# Interface substitutions in a minibinder designed against FeoA

The starting design was a 69-residue minibinder modelled with two helices lying against FeoA, an Fe2+ transport system protein from an unclassified Butyrivibrio.

Target sequence: MTLTDGEKNGIYLVKELNVEQSIYSKRLKSIGVTGGSHIKVINKKERGGVIIQVEKKQIALCRNVASGIIVEFEKKEYPEVM

Starting design: SEKIREELLSEFFDVLEEVGKEPGKANEAEQNRILDLNEELFDAVMKIDKKAFRRLKRQMKALRRKIAQ

Folding the sequences together gives this model.
């Protein structure tokens, strides 16, 4: 599945980046999105991009970029109330 | 023209990283607008539309500044 199929509050394991020798792959890796990373879907638009959380930062990805991120579902996790 | 697209793509990711530095401050409506602007920015990159890209970048910066308030 790709990140565009992700559900809000879902935790996903990044399997691979399906982007060929592009600045996408290098830039995604530099912000922590690489094979073996865990990411959380914070919000998404049904036919649009997604906002994810990697470690402590939130990143908005357009649909085209998100469709190139291959993921595996791990679990659902709701934010803690403080 | 491919060189120009690569330059715009690099700028696009700079904008993307800049927005990501302030997690959780945007409400849902603001998040949706960020996502919409992000899609339009990418479209401008692929079309090598420098004028549209600059206009959309200014809108994104203005939105981010409003969210930070």
């Amino acid at each position: 599945m790709t990140l565009t199929d992700g559900e809000k509050n879902g935790i996903y394991l990044v399997k691979e980046l399906n982007v060929e020798q592009s600045i996408y792959s290098k830039r995604l890796k530099s912000i922590g999105v690489t094979g073996g990373s865990h990411i959380k879907v914070i919000n998404k638009k049904e036919r649009g991009g997604v906002i994810i959380q990697v470690e402590k930062k939130q990143i908005a990805l357009c649909r085209n970029v998100a469709s190139g991120i291959i993921v595996e579902f791990e679990k659902k996790e709701y934010p803690e109330v403080m | 023209s491919e060189k120009i697209r690569e330059e715009l793509l690099s700028e696009f990711f700079d904008v993307l990283e800049e927005v990501g530095k302030e997690p959780g401050k945007a409400n849902e409506a603001e998040q949706n607008r960020i996502l919409d602007l992000n899609e339009e920015l990418f479209d401008a990159v692929m079309k090598i539309d420098k004028k549209a890209f600059r206009r959309l970048k200014r809108q994104m910066k203005a939105l981010r500044r409003k969210i930070a308030q």

Binder helix 1 ran past target Tyr24 and Arg27 to the strand carrying Gln58 and Ile59. Helix 2 crossed the target's strands near Lys45, Ile51 and Ala60 and reached Cys62 and Asn64. All structures and binding effects described here were computed, and none was measured. Each mutant was made from the running best, initially the starting design.

## The Arg27 face and the target's exposed backbone

The first mutant had valine in place of binder Glu17, which formed a salt bridge with target Arg27 and rested on Ile31. Here the substitution was predicted to keep binding steady, and it was not retained. Valine only grazed Arg27, while binder Val19 gained contact with target Ala60, suggesting that this salt bridge was dispensable.

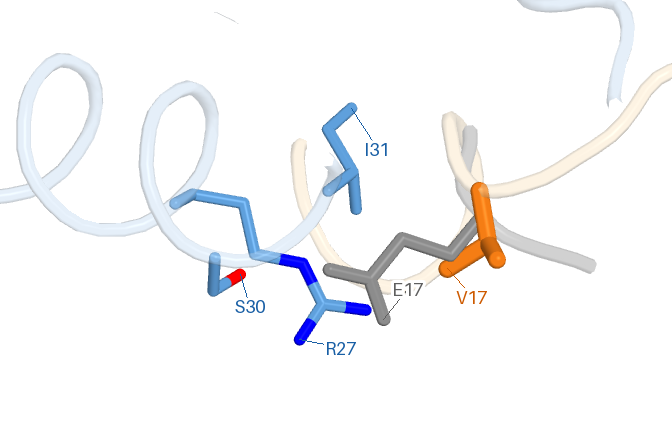
Valine in place of binder Glu17 near target Arg27, Ser30 and Ile31, with the old side chain gray, the new one orange and target residues blue. Here and below, any dashes link polar atoms that lie close in one sampled model; a bond that most other predictions lack is treated as absent in the text.

Tyrosine was tried in place of binder Glu39, which hydrogen-bonded to the backbone of target Gly49 and Arg63 and lay against Cys62. This mutant's affinity was estimated to be far lower than that of the running best. No reliable pose emerged, but a bulky ring probably could not replace a carboxylate, which is well suited to accepting backbone hydrogen bonds.

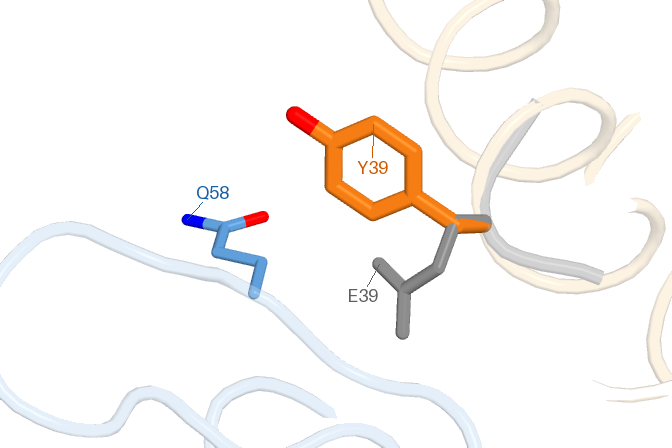
Tyrosine in place of binder Glu39, with target Gln58 and the old binder overlaid on the new pose.

The next mutant combined alanine in place of binder Leu35 with aspartate in place of Asn38. The leucine had nestled among target Lys45, Gly49, Val50 and Ile51, and the asparagine had hydrogen-bonded to the target's Ala60 backbone. Computationally, the mutant bound far less favorably than the running best and could not be placed with confidence. Lost hydrophobic packing, a new charge beside the backbone, or both may have been responsible.

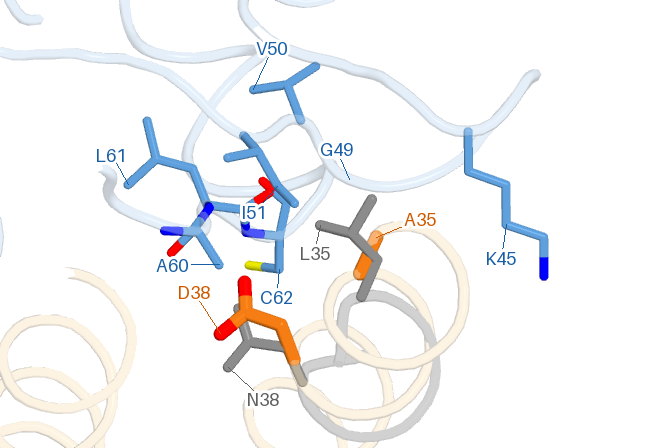
Alanine and aspartate in place of binder Leu35 and Asn38, with target Lys45, Val50, Ile51 and Ala60.

Arginine was then put in place of binder Glu39, the hydrogen-bond partner of target Gly49 and Arg63. Here the substitution sharply lowered predicted binding. The pose was uncertain, though a long, positive hydrogen-bond donor would plausibly be mismatched with a site that accommodated a carboxylate.

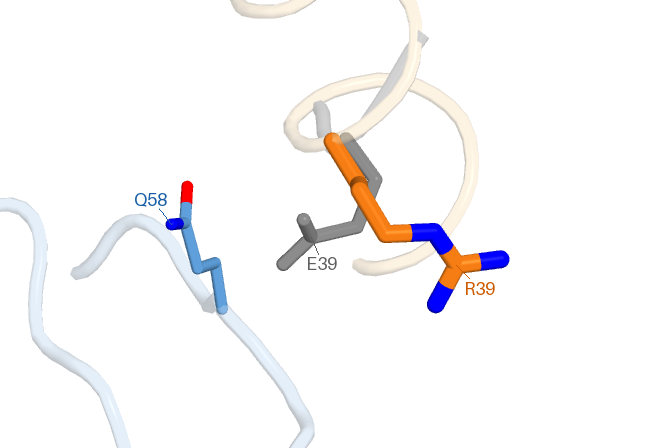
Arginine in place of binder Glu39, with target Gln58 and the old binder overlaid on the new pose.

## The Tyr24 helix and the neighboring strands

Methionine was introduced in place of binder Leu9, which leaned on target Tyr24. The mutant's affinity was estimated to exceed that of the running best, and Met9 was carried forward. It touched target Gln21 and Ile23 as well as Tyr24, and binder Met46 also met Gln21. The longer, flexible side chain apparently covered more of this surface.

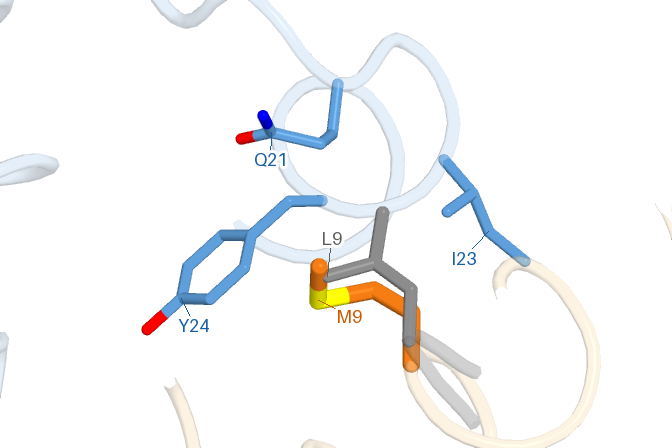
Methionine in place of binder Leu9, with target Gln21, Ile23 and Tyr24.

Valine in place of binder Ile34 was paired with proline in place of Asp36. The isoleucine had only brushed target Ala60, whereas the aspartate had formed a salt bridge with target Lys45. Computationally, this binder compared very unfavorably with the running best and had no dependable pose. Proline may have disrupted helix 2 besides removing the charge, although its effect was not isolated.

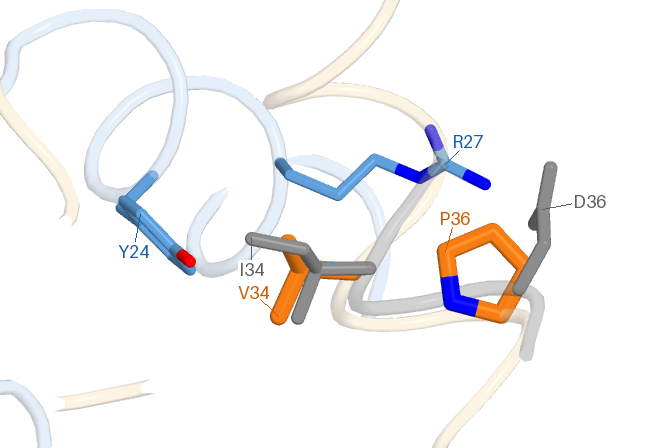
Valine and proline in place of binder Ile34 and Asp36, with target Tyr24 and Arg27 and the old binder overlaid on the new pose.

Leucine was tried in place of binder Ser10, which hydrogen-bonded to target Arg27. Here predicted binding held steady, and serine stayed. Binder Leu10 and Phe13 reached target Ile23, but Phe13 left target Leu28 and Ile59, and binder Asp14 lost its salt bridge to Arg27. The gains and losses may have cancelled.

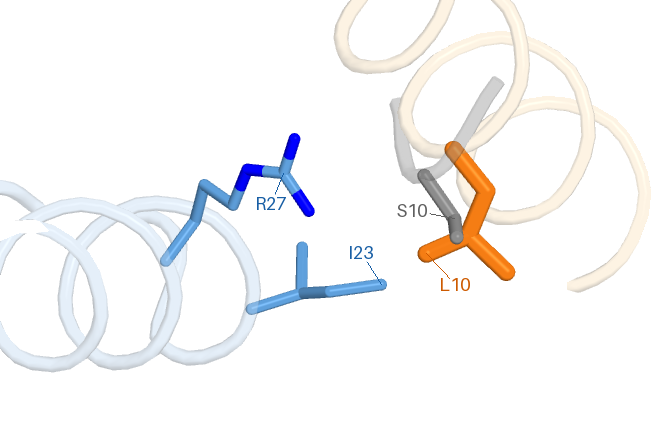
Leucine in place of binder Ser10, with target Ile23 and Arg27.

Another mutant had aspartate in place of binder Glu39, which spanned the backbone of target Gly49 and Arg63. Its affinity was estimated to be far below that of the running best. Aspartate kept the Arg63 bond and the Cys62 contact but lost Gly49, and packing by binder Met9, Phe13 and Asn38 diminished. With charge unchanged, glutamate's extra reach appeared to matter.

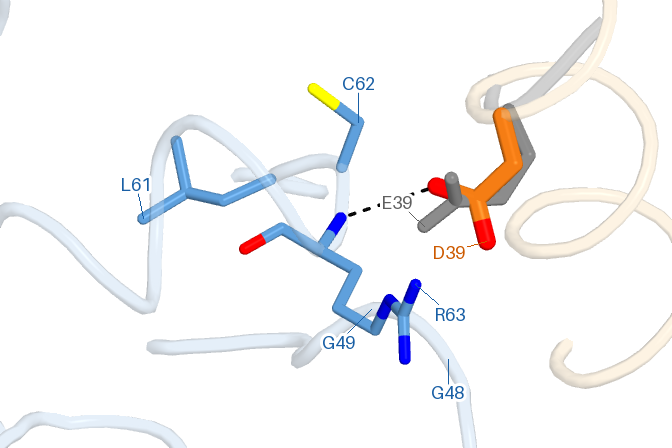
Aspartate in place of binder Glu39, with target Gly49, Cys62 and Arg63.

Proline in place of binder Ser10 came together with glutamate in place of Phe42. The serine had bonded to target Arg27, and the ring had covered target Tyr24, Cys62, Asn64 and Val65. Computationally, the mutant bound much less favorably than the running best. In a shifted pose, Pro10 scarcely met Arg27, Glu42 kept only Cys62, and binder Phe13 and Leu16 left target Ile59. Helix distortion and loss of the ring could each have contributed.

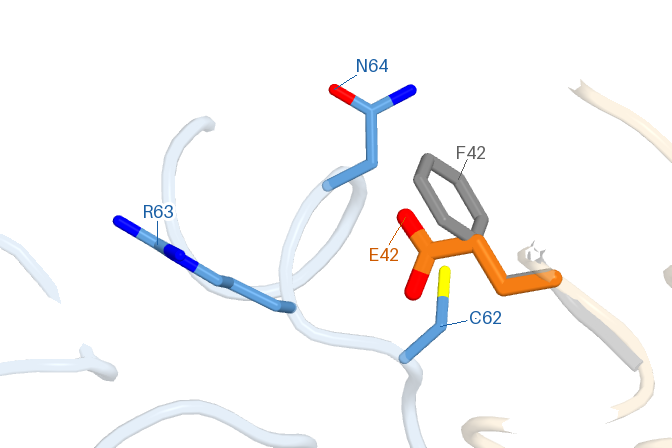
Glutamate in place of binder Phe42, with target Cys62, Arg63 and Asn64 and the old binder overlaid on the new pose.

Aspartate was put in place of binder Glu17, a salt-bridge partner of target Arg27. Here the substitution lowered predicted binding. The bridge survived, but binder Ser10 lost its hydrogen bond to Arg27, and binder Phe13 left target Leu28 and Ile59. Maintaining the bridge with a shorter side chain may have displaced these neighbors.

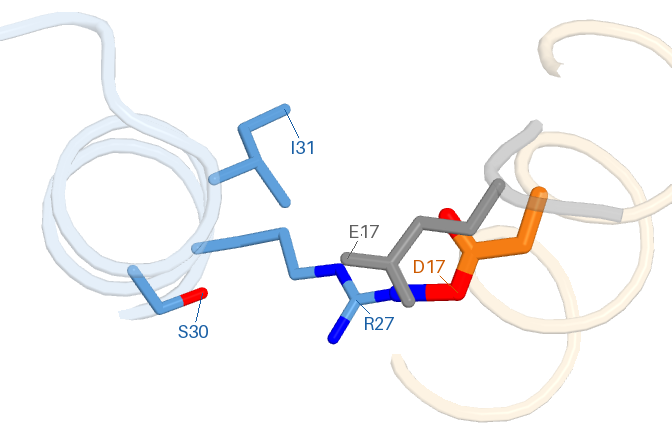
Aspartate in place of binder Glu17, with target Arg27, Ser30 and Ile31.

Histidine was tried in place of binder Phe12, which lay against target Tyr24. The mutant's affinity was estimated to be far higher than that of the running best, and His12 was kept. Histidine preserved the packing and added a hydrogen bond to Tyr24, so a polar ring probably suited the tyrosine better. Binder Phe13 left Tyr24, while binder Glu6, Asn32 and Phe42 gained contacts with target Ile23, Asn43 and Gln21, respectively.

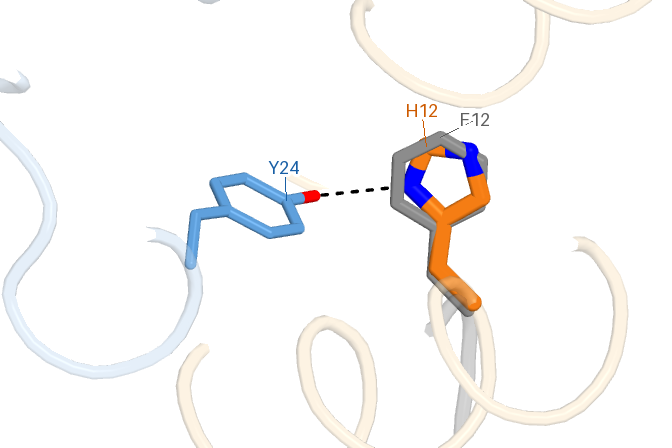
Histidine in place of binder Phe12, with target Tyr24.

Leucine followed in place of binder Asn32, which now hydrogen-bonded to target Asn43. Computationally, this binder bound comparably to the running best, and it was not adopted. Leucine rested on target Lys45 instead, perhaps offsetting the lost bond.

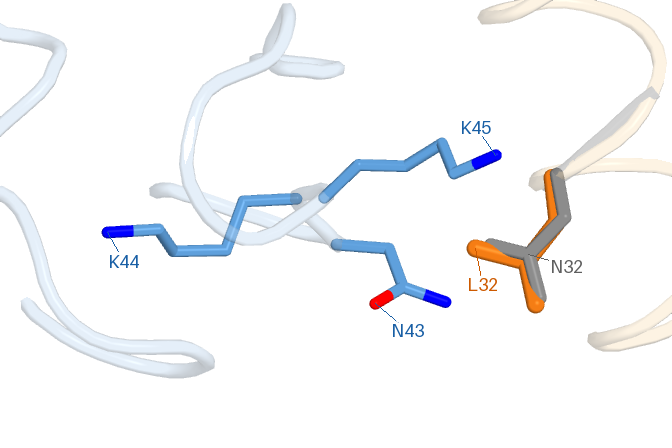
Leucine in place of binder Asn32, with target Asn43, Lys44 and Lys45.

## The surfaces around target Leu28 and Val65

Isoleucine was introduced in place of binder Phe13, which contacted target Arg27, Leu28, Ile31 and Ile59. Here the substitution reduced modelled binding. Isoleucine touched only target Tyr24 and Arg27, suggesting that the shorter, branched side chain could not reach the hydrophobic patch.

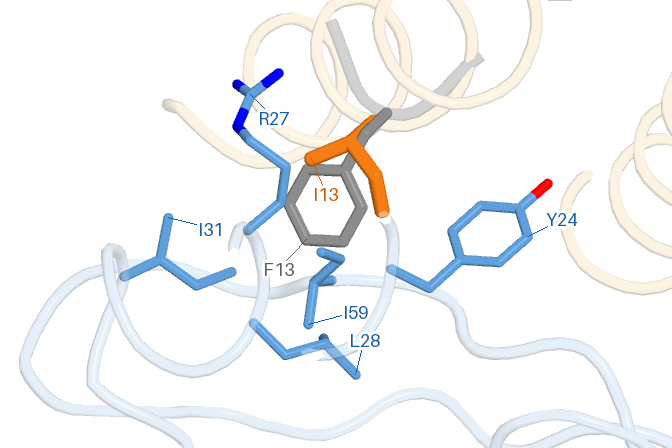
Isoleucine in place of binder Phe13, with target Tyr24, Arg27, Leu28, Ile31 and Ile59.

Valine was tried in place of binder Phe42, which spread over target Gln21, Tyr24, Cys62, Asn64 and Val65. Estimated affinity was lower than that of the running best. Only the Cys62 contact remained, presumably because valine was too small to span this surface.

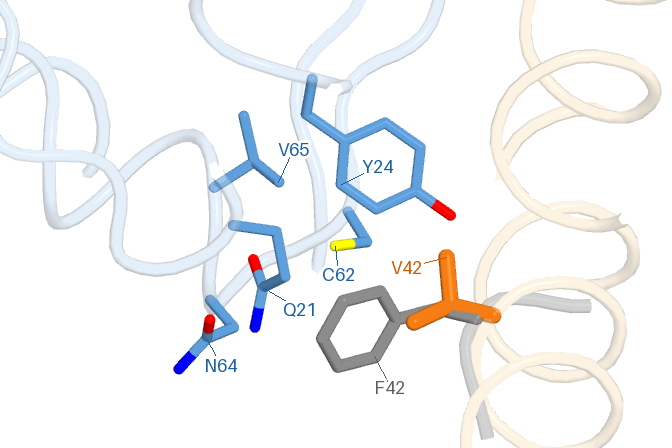
Valine in place of binder Phe42, with target Gln21, Tyr24, Cys62, Asn64 and Val65.

A further mutant had valine in place of both binder Phe13 and Phe42, the rings covering the target's Leu28 and Val65 patches. Computationally, it bound far less favorably than the running best. Val13 touched target Tyr24 and Arg27, and Val42 only Cys62, while binder Ser10 lost its bonds to Arg27 and binder Leu16 left target Ile59. The drop exceeded that for Val42 alone, suggesting that both rings contributed.

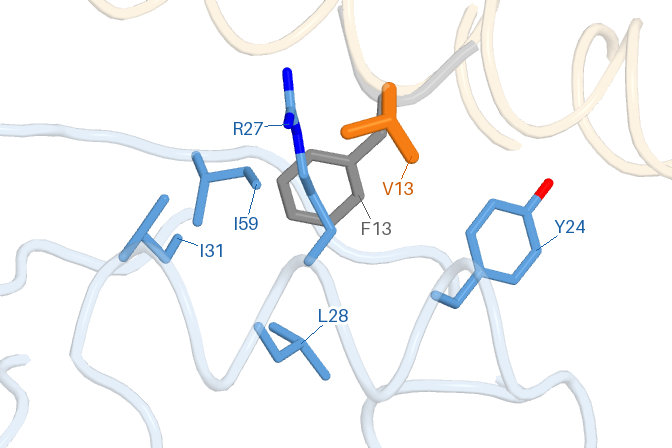
Valine in place of binder Phe13, with target Tyr24, Arg27, Leu28, Ile31 and Ile59.

## The Gln58 strand and the rim around Arg27

Glutamine in place of binder Glu17 was combined with isoleucine in place of binder Pro23. The glutamate had engaged target Arg27 and Ile31, and the proline had touched target Gln58. Here the pair raised predicted binding, and both were carried forward. Gln17 hydrogen-bonded to Arg27, the new isoleucine lay across target Ile51, Gln58 and Ile59, and backbone bonding to Gln58 passed from binder Gly20 to Gly24. Broader hydrophobic packing was a plausible cause, but neither substitution was tested alone.

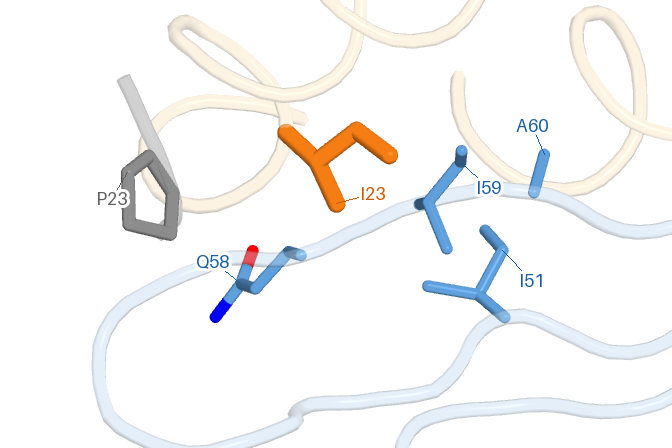
Isoleucine in place of binder Pro23, with target Ile51, Gln58 and Ile59 and the old binder overlaid on the new pose.

Histidine was put in place of binder Ser10, which bonded to target Arg27 through both backbone and side chain. Affinity was estimated to be close to that of the running best, and serine remained. Histidine preserved those bonds, which may explain the tolerance, and touched target Ile23 without evident benefit.

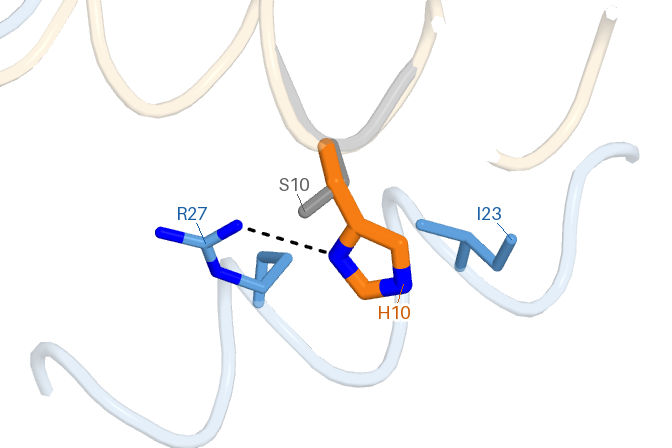
Histidine in place of binder Ser10, with target Ile23 and Arg27.

Phenylalanine was tried in place of binder Gln17, which hydrogen-bonded to target Arg27. Computationally, the mutant bound comparably to the running best, so glutamine stayed. The ring settled on target Ile31, apparently trading a polar contact for a nonpolar one of similar value.

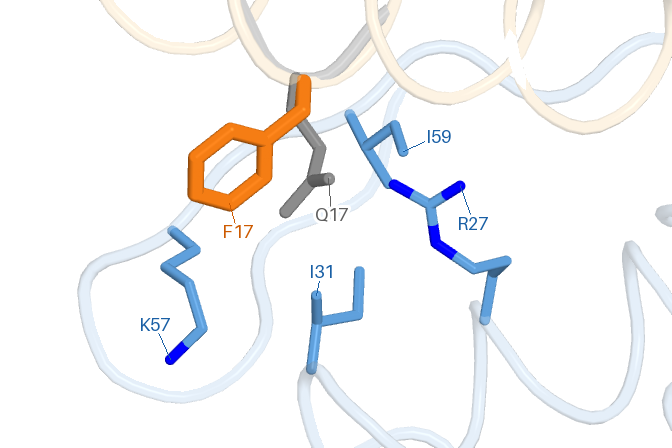
Phenylalanine in place of binder Gln17, with target Arg27, Ile31, Lys57 and Ile59.

## The interface as a whole

The best design overall carried Met9, His12, Gln17 and Ile23. It was predicted to bind far better than the starting design, with a confidently modelled interface.

Final design: SEKIREELMSEHFDVLQEVGKEIGKANEAEQNRILDLNEELFDAVMKIDKKAFRRLKRQMKALRRKIAQ

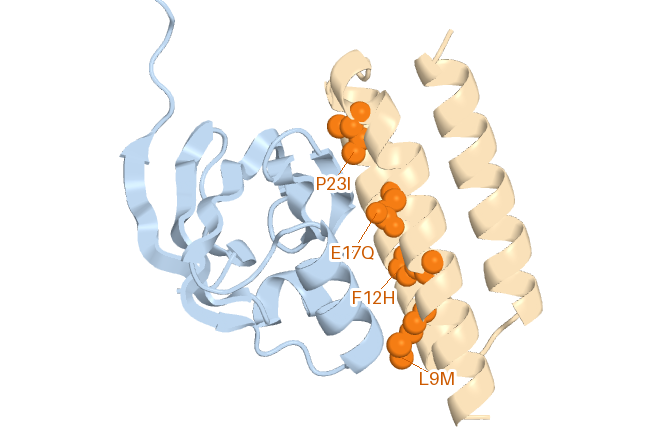
The final complex, with the target pale blue, the binder pale orange and the side chains that differ from the start as orange spheres.

On binder helix 1, the predictions favored methionine at position 9 and histidine at 12 around target Tyr24, and phenylalanine at 13 reaching target Leu28, Ile31 and Ile59. They also favored isoleucine at binder position 23, against the target's strands, together with glutamine at 17. On helix 2 they favored a large aromatic at 42 and, emphatically, glutamate at 39 to span the backbone of target Gly49 and Arg63. Support for keeping binder Leu35, Asp36 and Asn38 came only from paired substitutions.

Binder positions 10, 17 and 32 accepted both polar and nonpolar side chains. The predictions disfavored aspartate at 17, smaller aliphatic residues at 13 or 42, and every replacement tried at 39, even one of the same charge. Both mutants that introduced proline into a helix also fared poorly, although each carried a second substitution.